Biochemist: A phenylalanine on one helix stands out among the many arginines and lysines of this site. It belongs to our target, the ribonuclease P protein component from Verrucomicrobiota.

The target sequence is: MERPLPERLTTRLKPAQPLRLTHRQRILRSAEFAHLKETGQRKVRGCLIANWQLKPSAKISRLGVITSKRIGKAHDRNRARRLLRESFRHLQHALVTPVDIILIARKSILNKRQPEVALDLIRILKEHSMLEGEEK

The starting design, a 92-residue minibinder, is: QNYIIEQTFEYDGYEVDGELFVEVSGDVTLEEAIEDARDQLKDVMEEAIGMLAFALGVDDDPELRQEIRNQIEEQYRDAVEIIYELLEALNQ

Predicted structure:
């Protein structure tokens, strides 16, 4: 191929990666969002805000991520959402119960690397007994 | 070959994104790949509308929720055009 794809097309394209969240891990109904807001839990920890509801009858967890334009430039906002998704992707298999969870980036996320963001999420999950405990 | 296409939706200062999973292979025609991507993008759009309404605190306001939908559907239509171009380029 003599000419590469235009940059506007390639900025959206990524190779598939293992352990990625699937399209079925989306919250799709307005009633589900309303239920999460009315009856779910909310916690602010470090660089993120989590809103979640345990879904013991579900087969899989579902994740949403939100950024405000006020946290930074487009590149920064894209990175923030990526950090949030990666943190949950790694932790979801350790959850004792499937969850519906919305993660919202705070501005301080721009100064953090992946392990630091994951730690803030771990703190919330552990504080609410959502992660598998140690073996006996 | 498998690819991920990222799409970002925006309303009133909030952004959400979603991912589409696309297969480009000899077993799938270009038309089939486009239709599958469009269907996935509709799911991403519905998620985005709900997420934006949640962020704005208007989950229970049908009129404001419809306004969000109208704007997000415009962004969806723009994204469909970009996805078509991308899939065409990958199919060669």
């Amino acid at each position: 191929m003599e000419r590469p794809l235009p940059e506007r097309l390639t900025t959206r394209l990524k190779p598939a990666q293992p352990l990625r969240l699937t399209h079925r891990q989306r919250i799709l109904r307005s009633a589900e969002f309303a239920h999460l807001k009315e009856t779910g839990q909310r916690k602010v920890r470090g660089c993120l805000i989590a809103n979640w509801q345990l879904k013991p009858s579900a087969k899989i967890s579902r994740l949403g991520v939100i950024t405000s334009k006020r946290i930074g430039k487009a590149h920064d906002r894209n990175r923030a959402r990526r950090l949030l998704r990666e943190s949950f992707r790694h932790l979801q298999h350790a959850l004792v119960t499937p969850v519906d969870i919305i993660l919202i980036a705070r501005k301080s996320i721009l100064n953090k690397r992946q392990p630091e963001v994951a730690l803030d999420l771990i703190r919330i999950l552990k504080e609410h007994s959502m992660l598998e405990g140690e073996e006996k | 070959q498998n690819y991920i296409i990222e799409q970002t939706f925006e309303y009133d200062g909030y952004e959400v994104d979603g991912e589409l999973f696309v297969e480009v292979s000899g077993d799938v025609t270009l038309e089939e790949a486009i239709e599958d991507a469009r269907d996935q993008l509709k799911d991403v759009m519905e998620e985005a509308i709900g997420m934006l309404a949640f962020a704005l605190g208007v989950d229970d306001d049908p009129e404001l929720r419809q306004e969000i939908r109208n704007q997000i559907e415009e962004q969806y239509r723009d994204a469909v055009e970009i996805i078509y171009e991308l899939l065409e380029a990958l199919n060669q």

How are its variants judged?

Structural biologist: Each is built on the best design so far, the reference, and compared with it. Structures and outcomes alike are computed, so every verdict rests on a prediction rather than a measurement. The starting design is our first reference, and it cannot be placed on the target with confidence.

Biochemist: What does E47K, in the binder's first helix, do to complex formation?

Structural biologist: Complex formation is predicted to be disfavoured. The edit reverses a charge, but neither version has a reliable pose, so contacts cannot explain the decline.

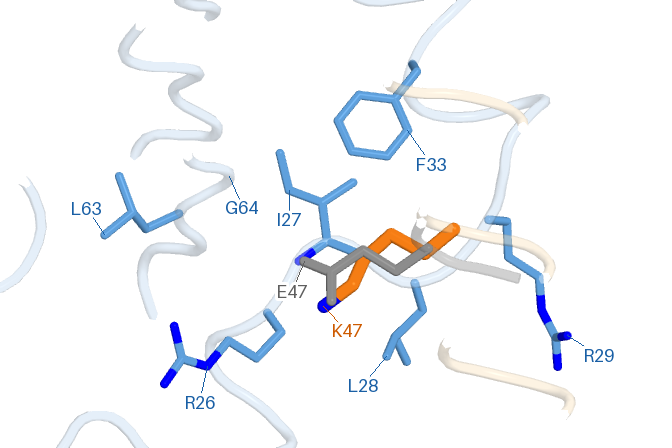
Binder edit E47K near target R26, I27 and L63, with the old side chain gray, the new one orange and target residues blue. Each close-up shows one of several predicted models, with close polar atoms joined by dashes; some don't hold up in repeat predictions, and the text doesn't count them.

Biochemist: Would you label G50A, a turn further along, a gain, a loss or neutral?

Structural biologist: A predicted loss. Alanine usually suits a helix better than glycine, yet the binder's placement stays uncertain and the cause is unclear.

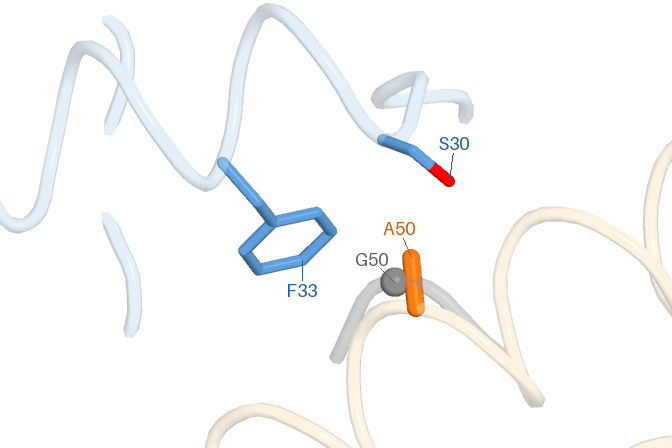
Binder edit G50A near target S30 and F33.

Biochemist: Will the target be bound less tightly after A89L, in the second helix?

Structural biologist: No, about equally tightly in the prediction. The leucine only grazes target L5, perhaps too lightly to matter, and we keep the alanine.

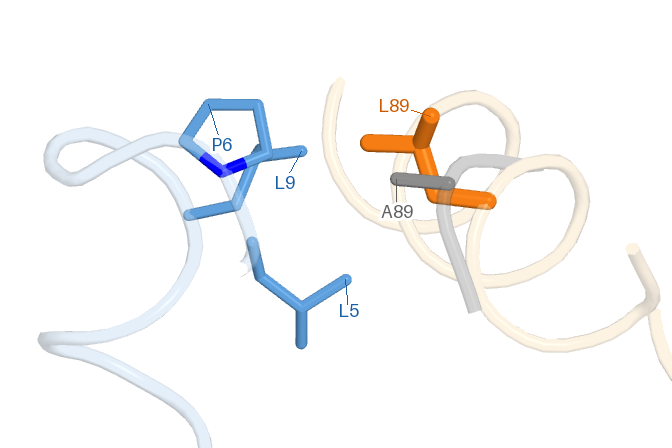
Binder edit A89L near target L5, P6 and L9.

Biochemist: Does L86A, in the same helix, damage binding?

Structural biologist: It doesn't; predicted binding is stable. The alanine rests against target L9, but the reference offers no dependable leucine contacts for comparison. The edit is set aside.

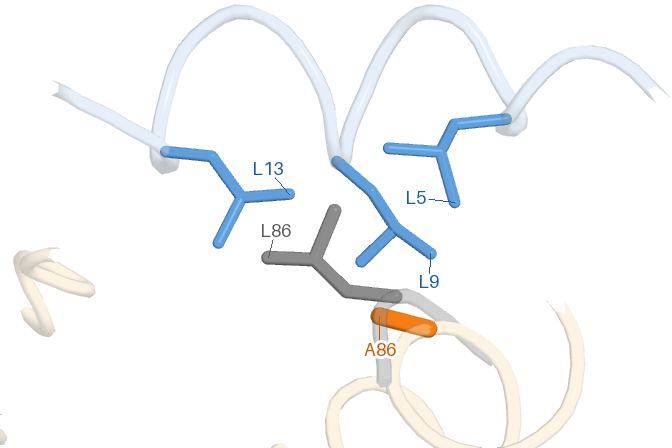
Binder edit L86A near target L5, L9 and L13.

Biochemist: Should F54T, in the first helix, be avoided?

Structural biologist: Yes, predicted binding drops. An aromatic ring gives way to a small polar side chain less suited to helices. Either change might matter, but neither design settles convincingly on the target.

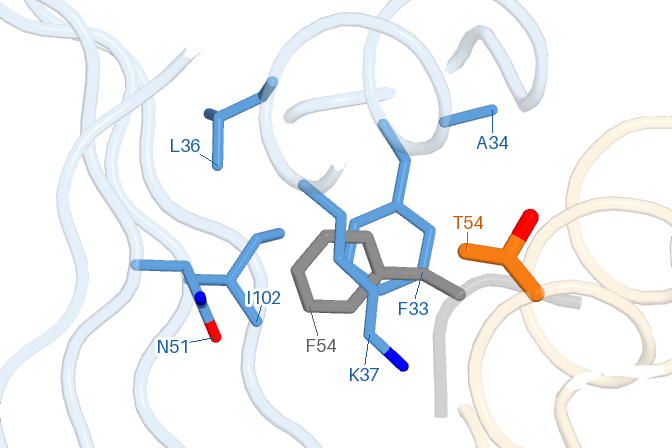
Binder edit F54T near target F33, L36, K37 and I102.

Biochemist: Gain, loss or no change from L90W, near the end of the second helix?

Structural biologist: A computed loss. Tryptophan may be too bulky here, though that is a guess without a trustworthy pose before or after.

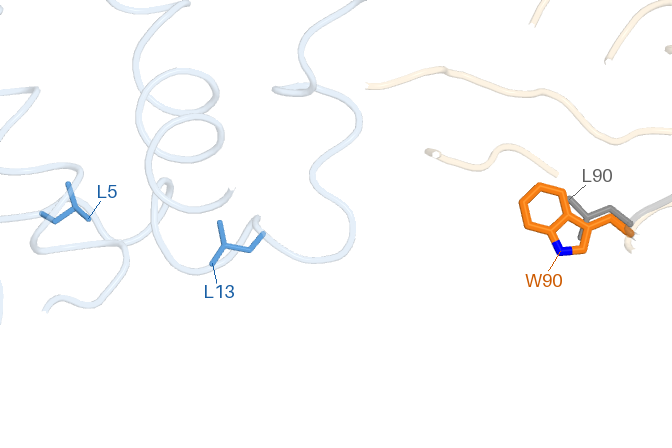
Binder edit L90W near target L5 and L13.

Biochemist: How does Y14F, in the second strand, affect complex formation?

Structural biologist: It is predicted to leave it essentially unaffected. The phenylalanine lies against target I66 and S68, and removing the hydroxyl brings no evident benefit. The starting design remains the reference.

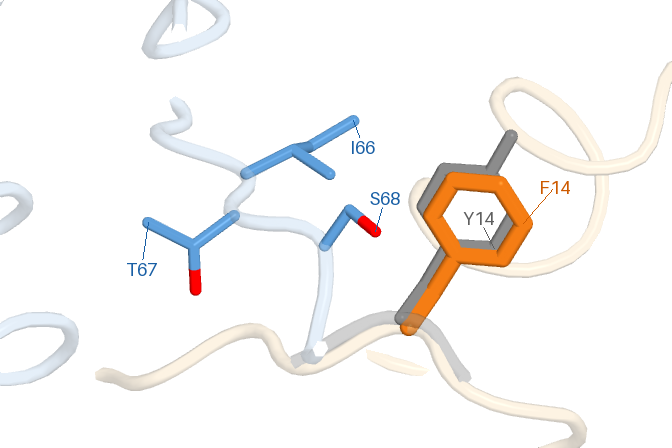
Binder edit Y14F near target I66, T67 and S68.

Biochemist: How would you label A89Y, in the second helix, with respect to binding?

Structural biologist: A predicted gain. Where the alanine has no reliable placement, tyrosine lies against target R3, L5 and P6. Its backbone hydrogen-bonds to R3, and it also bonds to the backbone of that residue. A large ring with a polar tip plausibly covers this N-terminal stretch better than alanine or leucine can. This variant becomes the reference.

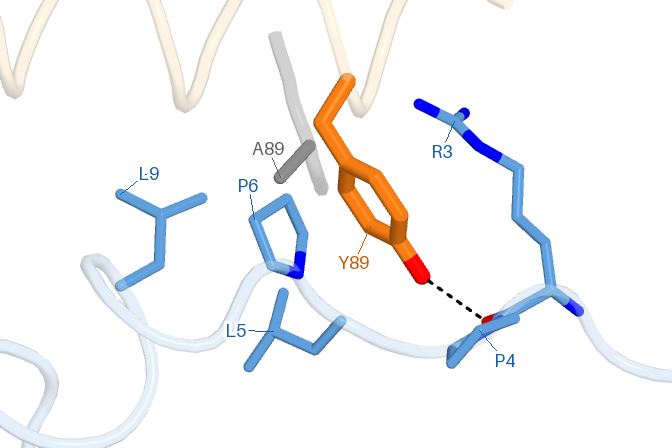
Binder edit A89Y near target R3, L5 and P6.

Biochemist: Is the target held less tightly after Q40I, in the first helix?

Structural biologist: No, the modelled grip is about the same. Glutamine just brushes target H23, while isoleucine sits against it. Elsewhere, binder I5 meets target L13, but binder E19 loses its salt bridge to target K14. These shifts may cancel out, and Q40 stays.

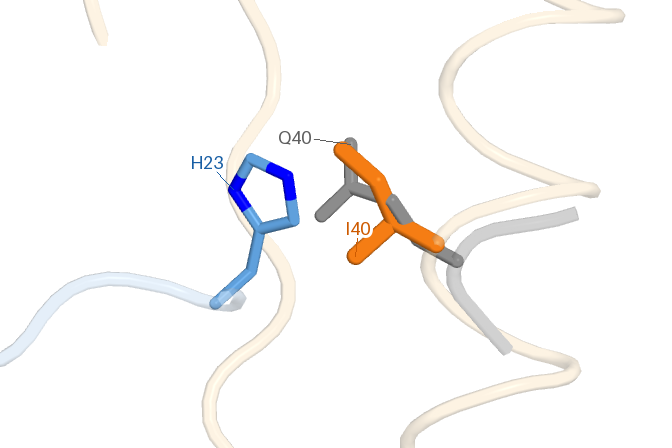
Binder edit Q40I near target H23.

Biochemist: Assess whether Y89R damages binding.

Structural biologist: It does; predicted binding suffers. The tyrosine's contacts with target R3, L5 and P6 disappear, and arginine finds no lasting partner. Binder E6 and Q7 also lose hydrogen bonds to target R12, although the binder's N-terminus picks up target L13 and A16. Length alone seems insufficient, and a positive charge may be unwelcome on so basic a target. We keep Y89.

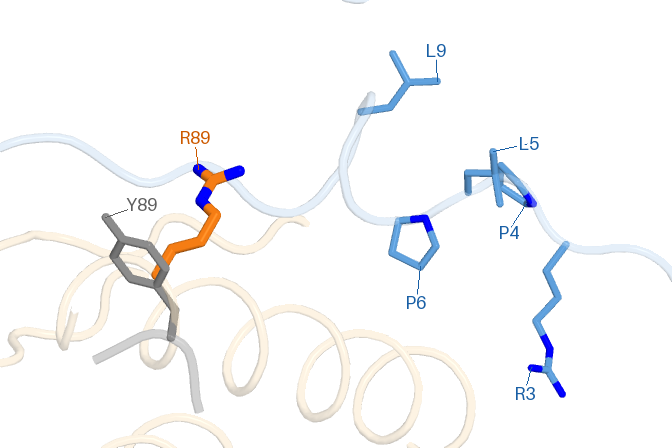
Binder edit Y89R near target R3, L5 and P6.

Biochemist: Should we avoid M51V, in the first helix?

Structural biologist: Yes, predicted binding drops sharply. Methionine reaches target F33, the phenylalanine you noticed, along with G64, V65, I66 and I102 on the target's strands. With valine, the whole pose becomes uncertain. A short, branched side chain probably cannot span this hydrophobic patch as flexible methionine does.

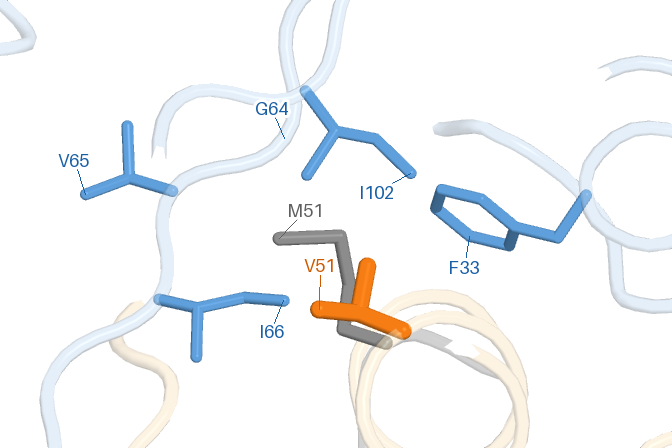
Binder edit M51V near target F33, G64, V65, I66 and I102.

Biochemist: Gain, loss or no change from V16A, in the second strand?

Structural biologist: A large predicted gain. Valine presses on target I66, whereas alanine only skims target V65. Elsewhere, binder N2 gains a backbone hydrogen bond with target A16, binder Y3 meets target L13, and binder E6 forms a salt bridge with target R82. Some contacts go, including those of binder I4 and E19 with the side chain of target K14. My inference is that a smaller residue lets the binder's strands seat better, since the local contact alone doesn't explain the gain. This is the new reference, with A89Y retained.

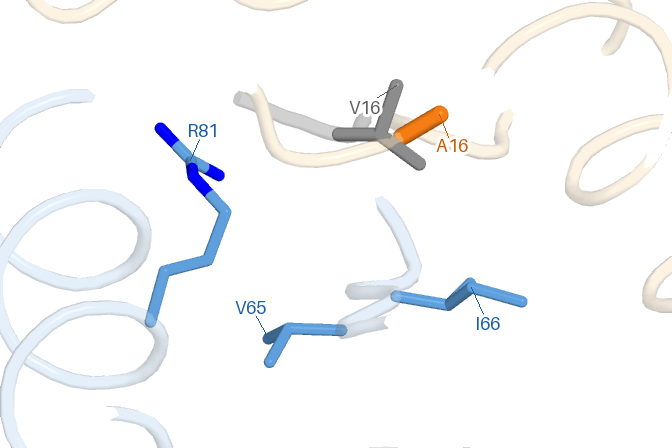
Binder edit V16A near target V65, I66 and R81.

Biochemist: Predict the effect of E6P, in the first strand, on complex formation.

Structural biologist: It is predicted to be strongly disfavoured. The glutamate pairs backbone to backbone with target R12, leans on K14 and forms salt bridges with R82 and R85. Proline merely rests against R12. It has neither an amide hydrogen for strand pairing nor a negative charge, and both deficits may contribute. A new salt bridge from binder D59 to target K37 doesn't rescue it.

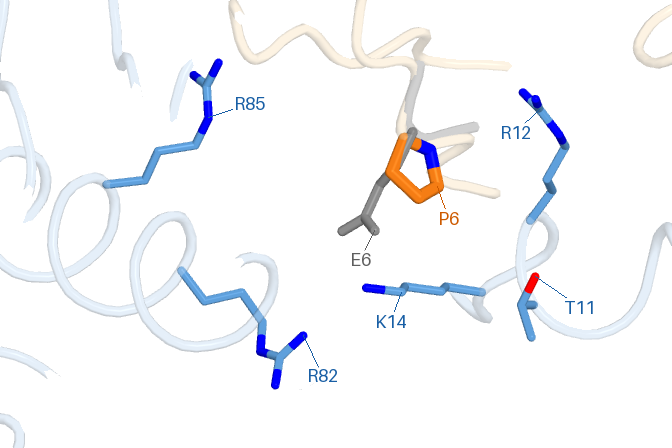
Binder edit E6P near target R12, K14, R82 and R85.

Biochemist: What label does F54T earn on the present reference?

Structural biologist: A large predicted loss. Here binder F54 nestles among target F33, L36, K37, N51 and I102, and its backbone hydrogen-bonds to K37. With threonine, no convincing pose remains. The ring probably anchors the first helix on this patch, which also fits the loss in the starting design.

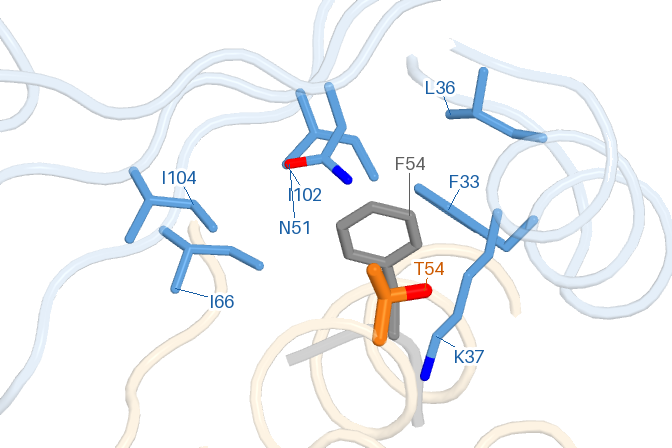
Binder edit F54T near target F33, L36, K37, N51 and I102.

Biochemist: Will Q40Y leave the target less tightly bound?

Structural biologist: No, expected binding is about equal. Like isoleucine, tyrosine makes fuller contact with target H23 than glutamine does. Binder I4 and I5 add packing along target R12 to K14, but binder E6 and D17 lose salt bridges to target R82 and R81, respectively. More contact with H23 seems to bring no net advantage, so the reference stands.

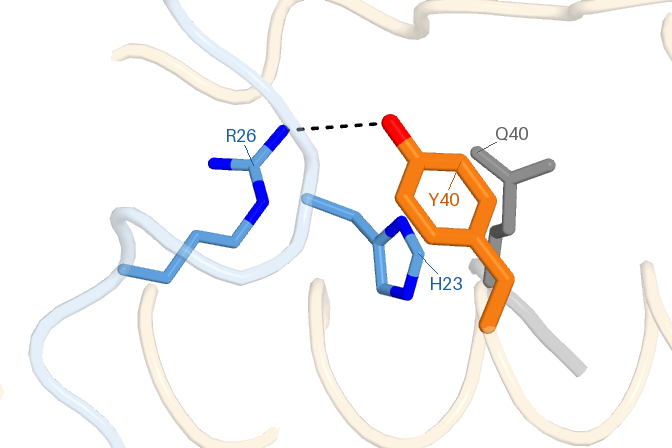
Binder edit Q40Y near target H23 and R26.

Biochemist: Does E6V, in the first strand, harm binding?

Structural biologist: It does; predicted binding suffers badly. Valine keeps the backbone pairing with target R12, but gives up the contact with K14 and the salt bridges to R82 and R85. Binder D17 also loses its backbone pairing with target V65. Valine is comfortable in strands, so its sharing proline's fate suggests that the missing carboxylate is central to both losses.

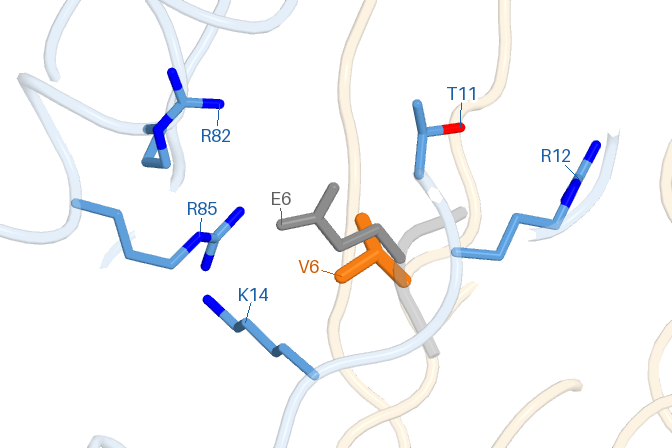
Binder edit E6V near target R12, K14, R82 and R85.

Biochemist: Should E47Q, in the first helix, be avoided?

Structural biologist: No, it boosts predicted binding. Glutamine keeps the glutamate's packing against target R26 and I27 and its hydrogen bond to the I27 backbone, then adds one to the backbone of target L63. An amide can donate hydrogen bonds as well as accept them, which probably suits this spot better than a carboxylate. Nearby, binder Q40 engages target H23 and R26, and binder D43 meets target L28. The edit joins the reference.

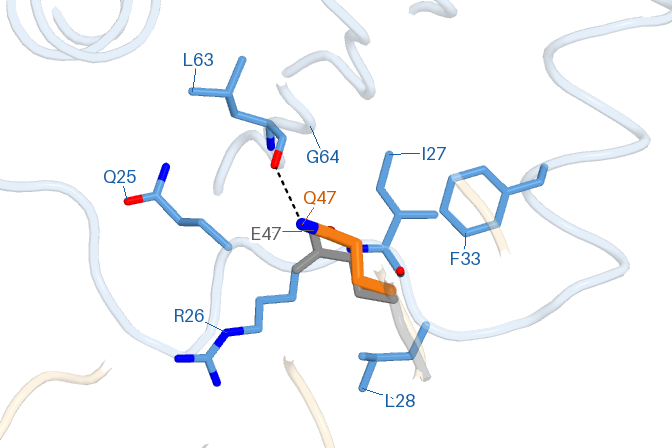
Binder edit E47Q near target R26, I27, L28 and L63.

Biochemist: Which design ranks best overall?

Structural biologist: That last variant, carrying V16A, E47Q and A89Y. It ranks far above the start, and its interface is predicted with confidence.

Its sequence is: QNYIIEQTFEYDGYEADGELFVEVSGDVTLEEAIEDARDQLKDVMEQAIGMLAFALGVDDDPELRQEIRNQIEEQYRDAVEIIYELLEYLNQ

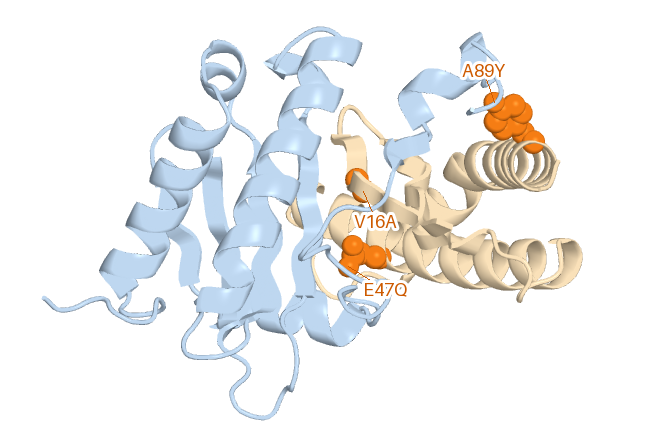
The whole final complex, with the target pale blue, the binder pale orange and the side chains changed by V16A, E47Q and A89Y as orange spheres.

Biochemist: So what does this target want from a binder?

Structural biologist: The predictions favour strands that pair with the target's backbone and present acids to its arginines. Binder N2, I4 and E6 pair with target A16, K14 and R12, while binder E15 and D17 pair with target T67 and V65. Binder E6, E15, D17 and E19 meet the target helix bearing R77, R81, R82 and R85, though of those acids only E6 is probed by edits. At binder position 16, small alanine is much preferred to valine.

On the binder's first helix, they favour long or aromatic hydrophobic side chains, M51 and F54, around target F33, and a neutral amide at 47 to bond with the target's backbone. On the second, they favour tyrosine at 89, which in the final model lies against target P4 and L5 without its earlier hydrogen bonds to R3. Binder position 40 accepts isoleucine or tyrosine with little effect.

The predictions argue against replacing the binder's acid at 6 with proline or valine, and against short, branched residues at 51 and 54. Arginine at 89 is also disfavoured, as are lysine at 47, alanine at 50 and tryptophan at 90, though those last three are judged only on the starting design, with no reliable pose to show why.